The binder covers a patch of FrrB, a Bacteroidota protein, where several loops meet neighboring strands and a little helix. The surface mixes aromatic side chains with charged ones.

Target sequence: MKKIKLFIVLFTVSSAVSGIKGQEVTVSAGADIVSSYIWRGLYSGPASVQPGISLSAGNFSVGAWGSTSFDSSWREFDLYAGYSIGNFSVLVTDYFFPRDLPSGEGSGYFDYSEHVFEATLGYSFGEVFPLSLAWNTNFAGDDDYSSYFEASYTLPVRSVNIDLILGATPWEGAYSDGFALINASIKASKEITITDSFSLPVFTQAILNPDTKDVFLVFGMSF

Starting minibinder, 63 residues: MREVELIADEFTLRVKLRPDKPNRVIFVKKNDGLTVRAELILEPDKVTVIFFGSDRPYEFPLD

A model of the two together, with the target as the first chain:
């Protein structure tokens, strides 16, 4: 009997059980490989590997996620904790970008001032209306409280899922010098069956940032 | 609030300095066309730009 471990890498918080005792802990681990790391309509690195690990118990989850470009020009290590109930979710993310400090000084991780902390409020209308909304705000490490709102709508088309994505920033900060639409994208996803017991999730995404006037075409796969 | 132009080998950045916001996250378009996030740290006598994932600060004196 062959067992395939399906890796779920990004921010899937889906447990409706409360309580501490008797709660089963689910561990997920995996990685994405992407042709470019584009984040919220913004270029964040060239071809990258993006490992992740998460633990879920009841409505609660914690995890780590990273992105390392193959040329080492971008390195990122994030911790997160989330809670979901019904259609509502909250996530707190600790963003960290390792540095090559002088000998004996490490990467700077334990210098608290080197971190940016973000809160995310999410709402999903469910399967009848496949719209998801998210509001993101930097609440520490960024005196602008830079914020990003995203709406995503999922359309199944035969064996392909199409996600239509729009994202905007409400005021001056890390995304723009004021209100701006910064992400307009179409993502096509499918699973490629390799064997009876192994499928490879893949995606292609076309991305427009109307504010910076950039376009990207990204391919990725998950393990 | 004052607007400055910060010039280095890899970038030219035009930014408004806000004394009440000494620690900001900004996006910088480098001369090679890549846009990268950075910390902007404002002190009374200088402003510092530190790219995410980098070990090298860029310091600019203020007068």
């Amino acid at each position: 009997m062959k067992k395939i471990k399906l890796f779920i890498v990004l921010f899937t918080v889906s447990s409706a059980v409360s309580g501490i005792k008797g709660q089963e802990v689910t561990v997920s681990a995996g990685a994405d490989i992407v042709s470019s790391y584009i984040w919220r309509g913004l270029y964040s690195g060239p071809a990258s590997v993006q490992p992740g690990i998460s633990l879920s118990a009841g409505n609660f989850s914690v995890g780590a996620w990273g992105s390392t470009s193959f040329d080492s020009s971008w390195r990122e290590f994030d911790l997160y904790a989330g809670y979901s109930i019904g259609n509502f979710s909250v996530l707190v993310t600790d963003y960290f970008f390792p540095r090559d400090l002088p000998s004996g000084e490490g990467s700077g991780y334990f210098d608290y001032s080197e971190h940016v902390f973000e809160a995310t409020l999410g709402y999903s209308f469910g399967e009848v209306f496949p719209l998801s909304l998210a509001w993101n705000t930097n609440f520490a490490g960024d005196d602008d409280y830079s914020s990003y709102f995203e709406a995503s709508y999922t359309l199944p088309v035969r064996s392909v899922n199409i996600d239509l994505i729009l994202g905007a920033t409400p005021w001056e900060g890390a995304y723009s010098d004021g209100f701006a639409l910064i992400n307009a994208s179409i993502k096509a996803s499918k699973e490629i069956t390799i064997t009876d017991s192994f499928s490879l999730p893949v995606f292609t995404q076309a991305i427009l940032n109307p504010d910076t006037k950039d376009v990207f075409l990204v391919f990725g796969m998950s393990f | 609030m004052r607007e400055v132009e910060l010039i280095a080998d890899e970038f030219t950045l035009r930014v408004k300095l806000r004394p009440d916001k000494p620690n900001r996250v900004i996006f910088v378009k480098k001369n090679d066309g890549l846009t990268v996030r950075a910390e902007l740290i404002l002190e009374p006598d200088k402003v510092t730009v530190i790219f995410f994932g980098s070990d090298r600060p860029y310091e600019f004196p203020l007068d």

All structures here are computed, and every effect on binding is predicted from them, not measured. Each variant is made from the best design so far, the incumbent, and compared with it. Swaps are always in the binder.

## I26G

Binder I26, on strand 3, only grazes target A174. What does I26G do?

The variant ranks worse, and the model cannot place it with confidence. So faint a contact hardly explains this, but flexible glycine may loosen a strand that pairs with the target's backbone.

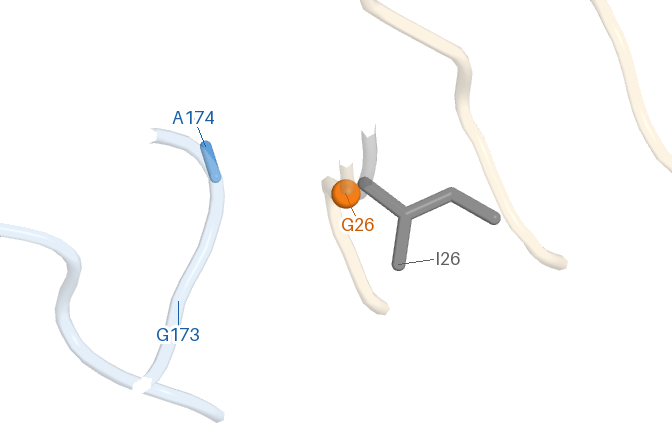
I26G near target G173 and A174, with the old side chain gray, the new residue orange and target residues blue. Only one of the repeated predictions is pictured each time, with dashes for its possible hydrogen bonds; the discussion ignores those that don't recur across predictions.

## D55E

On strand 6, binder D55 rests against target D100. How does D55E, one carbon longer, compare?

It scores far below the incumbent and has no reliable pose. The charge is unchanged, and the contacts do not explain so large a drop.

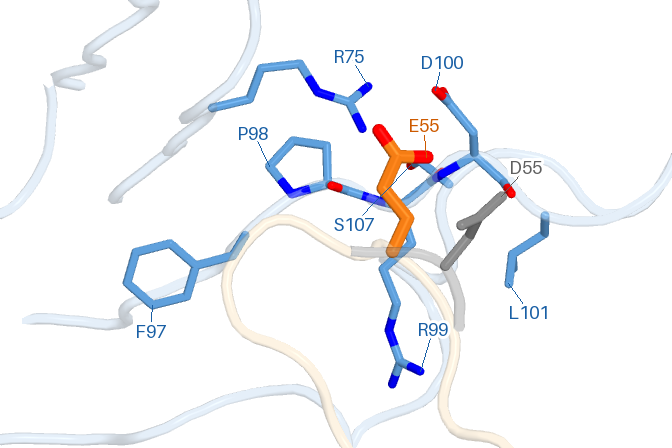
D55E laid onto the earlier pose, with target residues including R75, R99 and D100.

## K21H+R24I+I50L

Binder K21, in a loop, forms a salt bridge with target D144, and R24, on strand 3, bridges to both D144 and E172. Binder I50, on strand 5, brushes target R99. What follows from K21H+R24I+I50L?

This is a much poorer predicted binder, with an uncertain placement. Removing two positive charges from an acidic patch is a plausible cause, though no swap is tested alone.

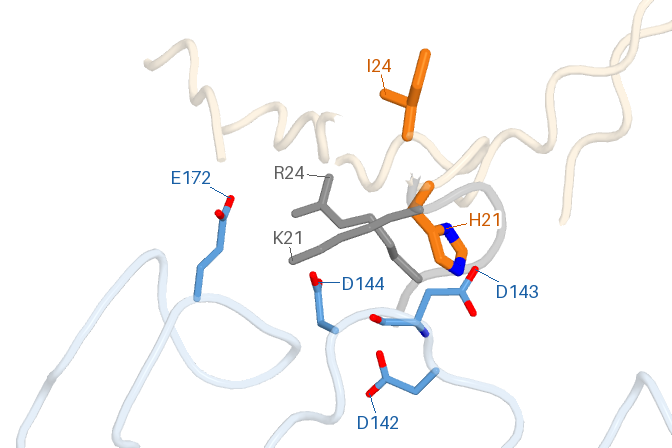
R24I and K21H laid onto the earlier pose, near target D142, D143, D144 and E172.

## I26E+V36Y+I50Y

Binder V36, on strand 4, lies against target W74, while I26 and I50 just reach target A174 and R99, respectively. How does I26E+V36Y+I50Y fare?

By the model, it is far less likely to bind, and no dependable pose emerges. A charge and two large rings may disturb the packing of the binder's strands, but their effects cannot be separated.

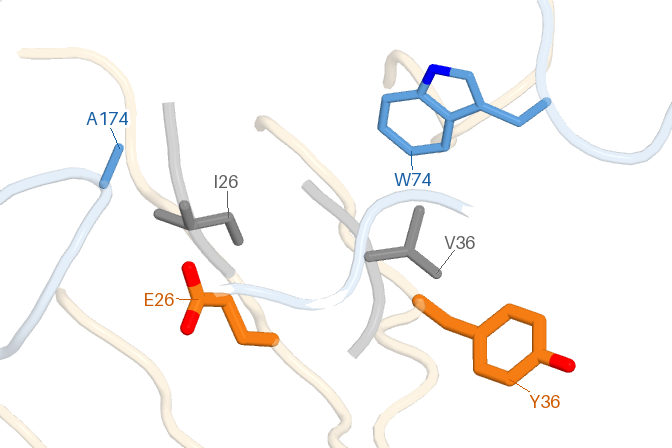
V36Y and I26E laid onto the earlier pose, near target W74 and A174.

## E39R

Binder E39, on strand 4, sits close to target E114, which is also negative. What happens with E39R?

The variant scores far above the starting design and becomes the incumbent. R39 lightly touches target S113, E114, H115, V116 and G141, and binder V36 shifts from target W74 to Y43. Since R39's contacts are light, the gain probably comes from replacing repulsion with a complementary charge.

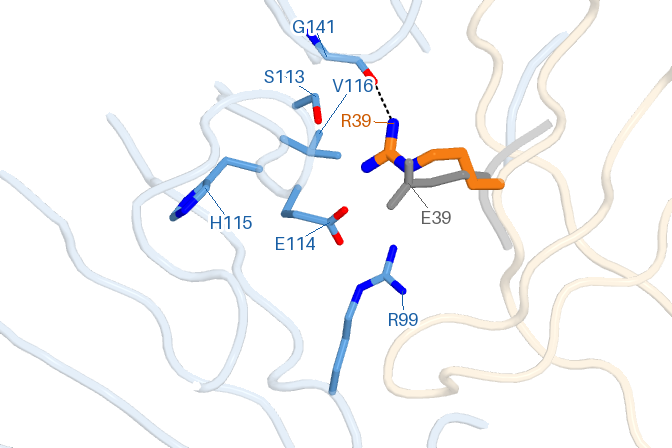
E39R among target R99, S113, E114, H115, V116 and G141.

## D55A

Binder D55 now leans on target R99 and D100, forming a salt bridge with R99. Where does D55A rank?

It ranks about level with the incumbent and is not kept. A55 makes no lasting target contact, which suggests that aspartate's contacts bring little net benefit.

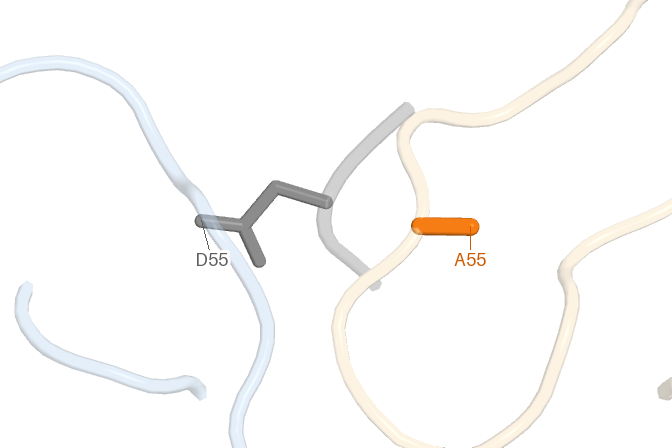
D55A, with the old binder laid onto the new pose and no target residue close enough to draw.

## F27S

In the incumbent, F27 on strand 3 makes only glancing contact with target A174. What does F27S change?

The variant is predicted to bind more tightly, and S27 is carried forward. Serine hydrogen-bonds to the backbone of target A174, while binder V36 loses its packing against target Y43. A small hydroxyl apparently suits this stretch of backbone better than a loosely engaged ring.

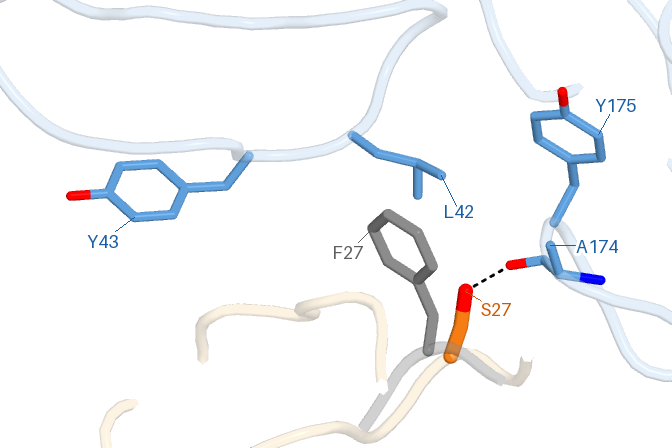
F27S near target L42, Y43, A174 and Y175.

## R37E

Binder R37, on strand 4, lies against target W39, L42 and W74 and hydrogen-bonds to S44. How does the charge reversal R37E turn out?

It gives a poorer predicted binder, so R37 stays. E37 still meets W39 and L42 but loses W74 and the bond to S44. Arginine's reach and its flat, hydrogen-donating tip probably fit this aromatic patch better.

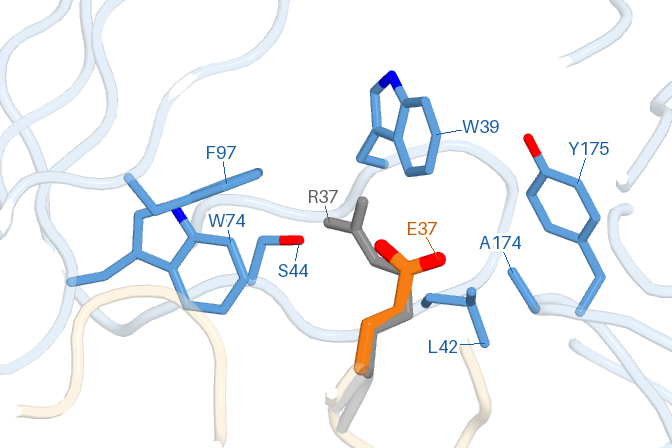
R37E with target residues including W39, L42, S44 and W74.

## V36Y

Binder V36 now only skims target Y43 and W74. What does V36Y do alone?

The ranking hardly moves, and V36 remains. Tyrosine settles against Y43, but the added contact brings no evident advantage.

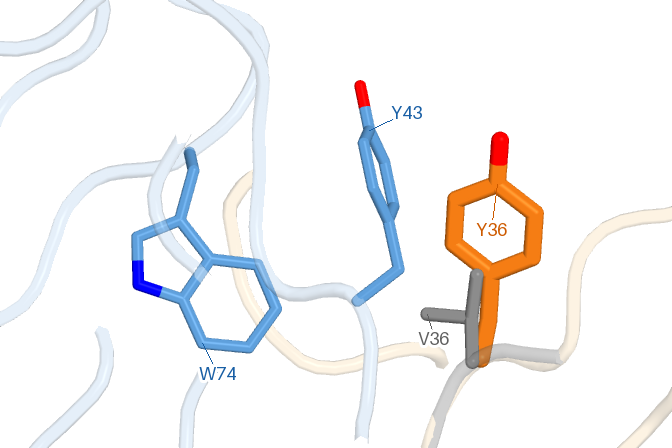
V36Y beside target Y43 and W74.

## N23R

Binder N23, on strand 3, hydrogen-bonds through its backbone to target D143. Does N23R alter the prediction?

The variant scores about the same and is set aside. R23 makes the same backbone bonds and gains no salt bridge, so its charge seems to go unused.

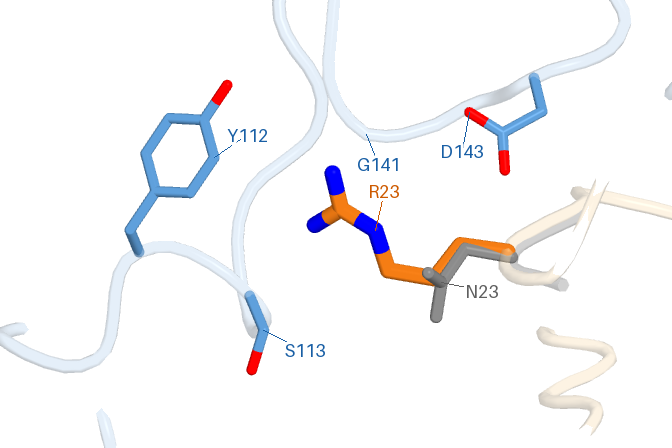
N23R near target Y112, S113, G141 and D143.

## N23G

What if N23G removes the side chain from this partner of target D143?

Predicted binding is essentially unchanged, and the incumbent stands. G23 keeps the bonds to D143, consistent with a position that works through its main chain.

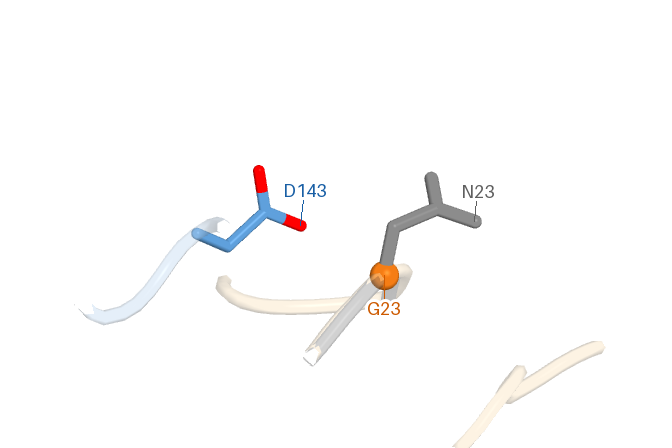
N23G beside target D143.

## I26V

Binder I26 lightly contacts target G173 and A174. How does I26V compare?

The two designs rank about equally, and I26 stays. Valine keeps both light contacts. Given the result with glycine, a branched, strand-favoring side chain may matter more here than its exact size.

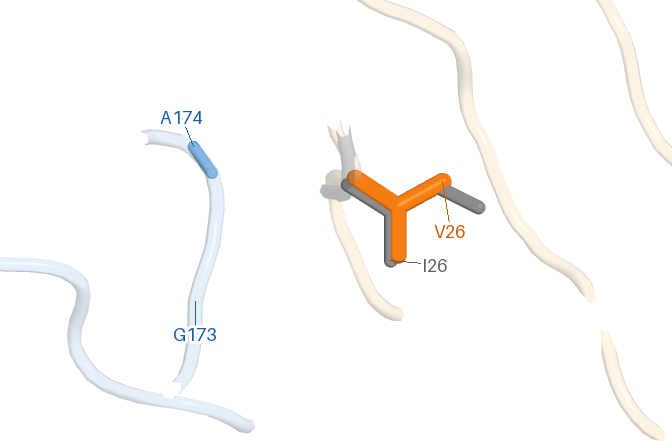
I26V near target G173 and A174.

## N23H

What comes of N23H, which puts a ring on the binder residue whose backbone holds target D143?

By the model, this variant is about as likely to bind, and N23 is retained. The backbone bonds persist again, apparently indifferent to the side chain.

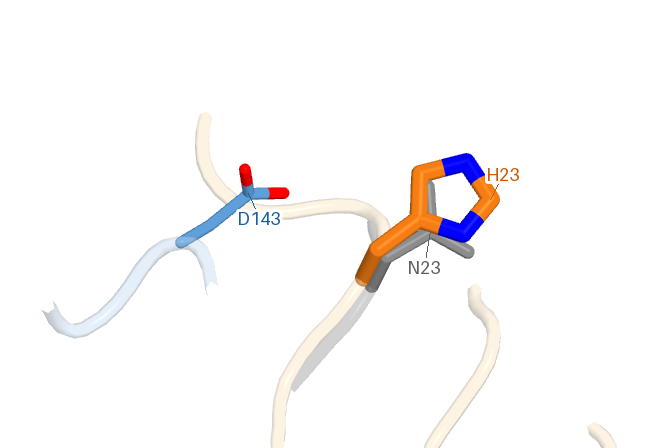
N23H beside target D143.

## P22A

Binder P22, in a loop, scarcely reaches target D143. What is the effect of P22A?

It scores roughly level and is not adopted. A22 gains a backbone hydrogen bond to D143, but the loss of proline's rigidity may offset it.

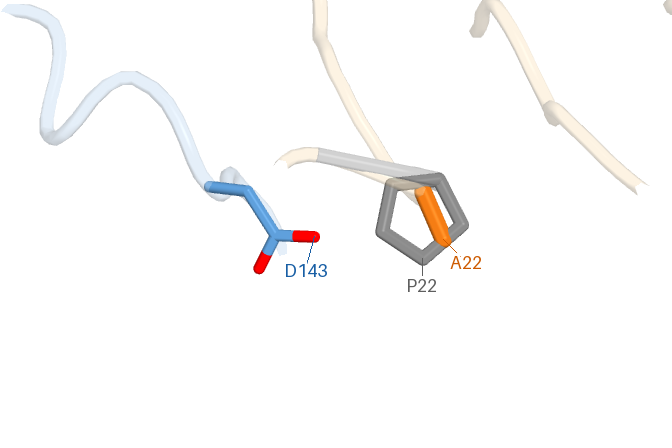
P22A beside target D143.

## R24N+R37N+D55Y

Binder R24 bridges to target D144 and E172, and binder R37 engages target W39, L42, S44 and W74. Binder D55 now pairs with target R75 and bonds to the backbone of the like-charged D100. How does R24N+R37N+D55Y do?

It is predicted to bind more weakly and is dropped. N24 only brushes target D142 to D144, N37 bonds to the backbone of target A174, and Y55 rests on target D100. Binder S27 loses its bond to A174, while binder R18, V25 and R39 gain polar contacts with target D144, D142 and S113, respectively. These gains probably fail to replace what the two arginines supply, though no single swap can be blamed.

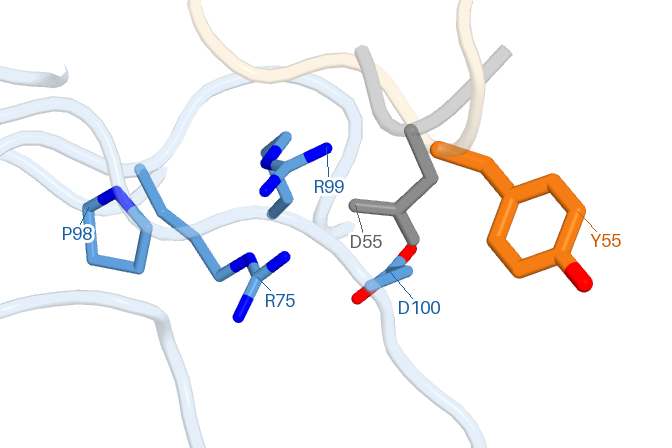
D55Y near target R75, P98, R99 and D100.

## G53I

Binder G53, in a loop, lies just within reach of target S73, W74, R75 and F97. What happens with G53I?

The variant ranks far worse, and its position on the target is unresolved. Isoleucine may be too bulky here, or the loop may need backbone angles that favor glycine.

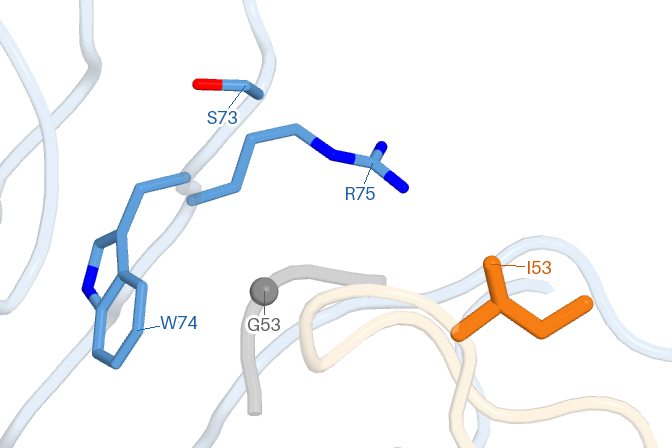
G53I laid onto the earlier pose, near target S73, W74 and R75.

## R18Y+D55G+P57V

Binder R18, in a loop, forms a salt bridge with target E172. On strand 6, D55 contacts target R75 and D100, while P57 has no steady partner. Where does R18Y+D55G+P57V land?

It is a better predicted binder and takes over as the incumbent. Y18 lies against E172 and hydrogen-bonds to it, and G55 and V57 graze target R99. Binder G53 and S54 gain backbone-to-backbone bonds with target R75 and S73, respectively. A freer backbone may let that loop settle onto the target, but the credit belongs to the swaps as a set.

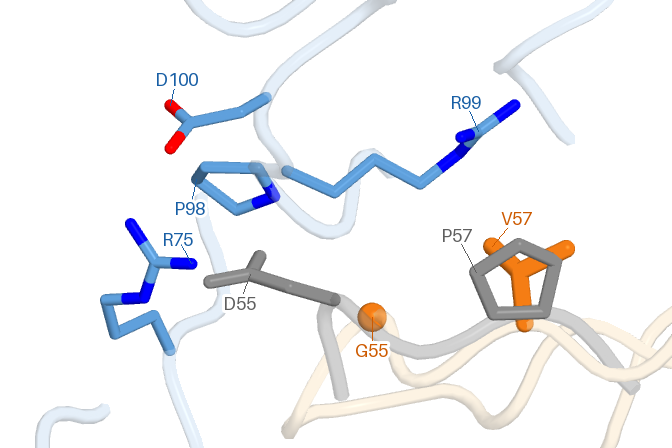
D55G and P57V near target R75, P98, R99 and D100.

## K16V+K21N+G55W

Binder K16, on strand 2, skims target E172. Binder K21 rests on target D143 and bridges to D144, and binder G55 grazes target R99. What does K16V+K21N+G55W yield?

It scores below the incumbent and is not kept. V16 has no steady contact, and N21 holds D143 without the salt bridge. W55 spreads over target F97, P98, R99 and E114, bonding to the backbone of the first two, and binder K29 gains a bond to the backbone of target T212. However, binder I50 loses its packing on R99, and G53 its bond to target R75. The losses seem to outweigh the gains, though each swap's share is unknown.

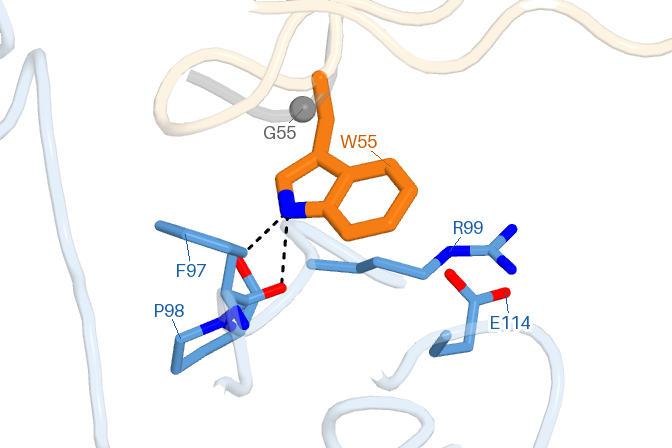
G55W near target F97, P98, R99 and E114.

## The design and its interface

The best design overall carries R18Y+F27S+E39R+D55G+P57V. It ranks far better than the start, and its interface is predicted with confidence.

Final sequence: MREVELIADEFTLRVKLYPDKPNRVISVKKNDGLTVRARLILEPDKVTVIFFGSGRVYEFPLD

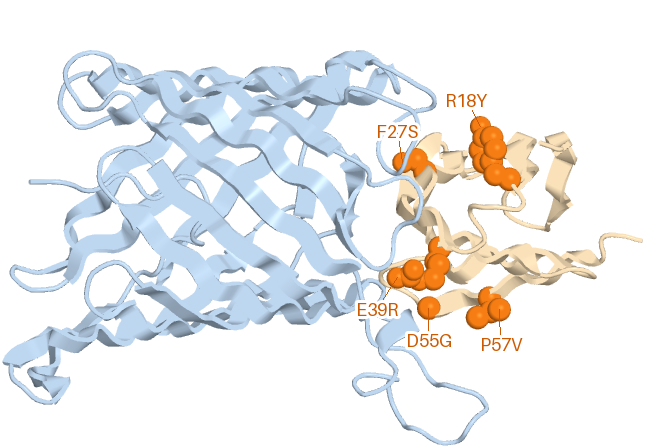
The whole final complex, with the target pale blue, the binder pale orange and side chains that differ from the start as orange spheres.

The predictions favor a binder that pairs with FrrB's backbone. Binder positions 23 and 25 bond to target D143 and A174, and G53 and S54 to target R75 and S73. Position 23 accepts varied side chains, whereas the model prefers isoleucine or valine at 26, a small hydrogen-bonding serine at 27 and glycine at 53.

Near the target's acidic residues, the predictions favor positive charge: binder K21 and R24 at target D144, R24 also at E172, and R39 near E114, where it finally bonds to the backbone of H115 and G141. Binder position 18 can meet E172 with a tyrosine instead. On the aromatic side, the modeled interface uses the long binder R37 against target W39, L42 and S44, with hydrophobic L34 on target Y43 and F52 on target W74 and F97, though neither L34 nor F52 is varied.

The predictions argue against glutamate at binder positions 37, 39 and 55, glycine at 26 and a bulky residue at 53. They also disfavor sets of swaps that add contacts while giving up the salt bridges and backbone bonds already in place.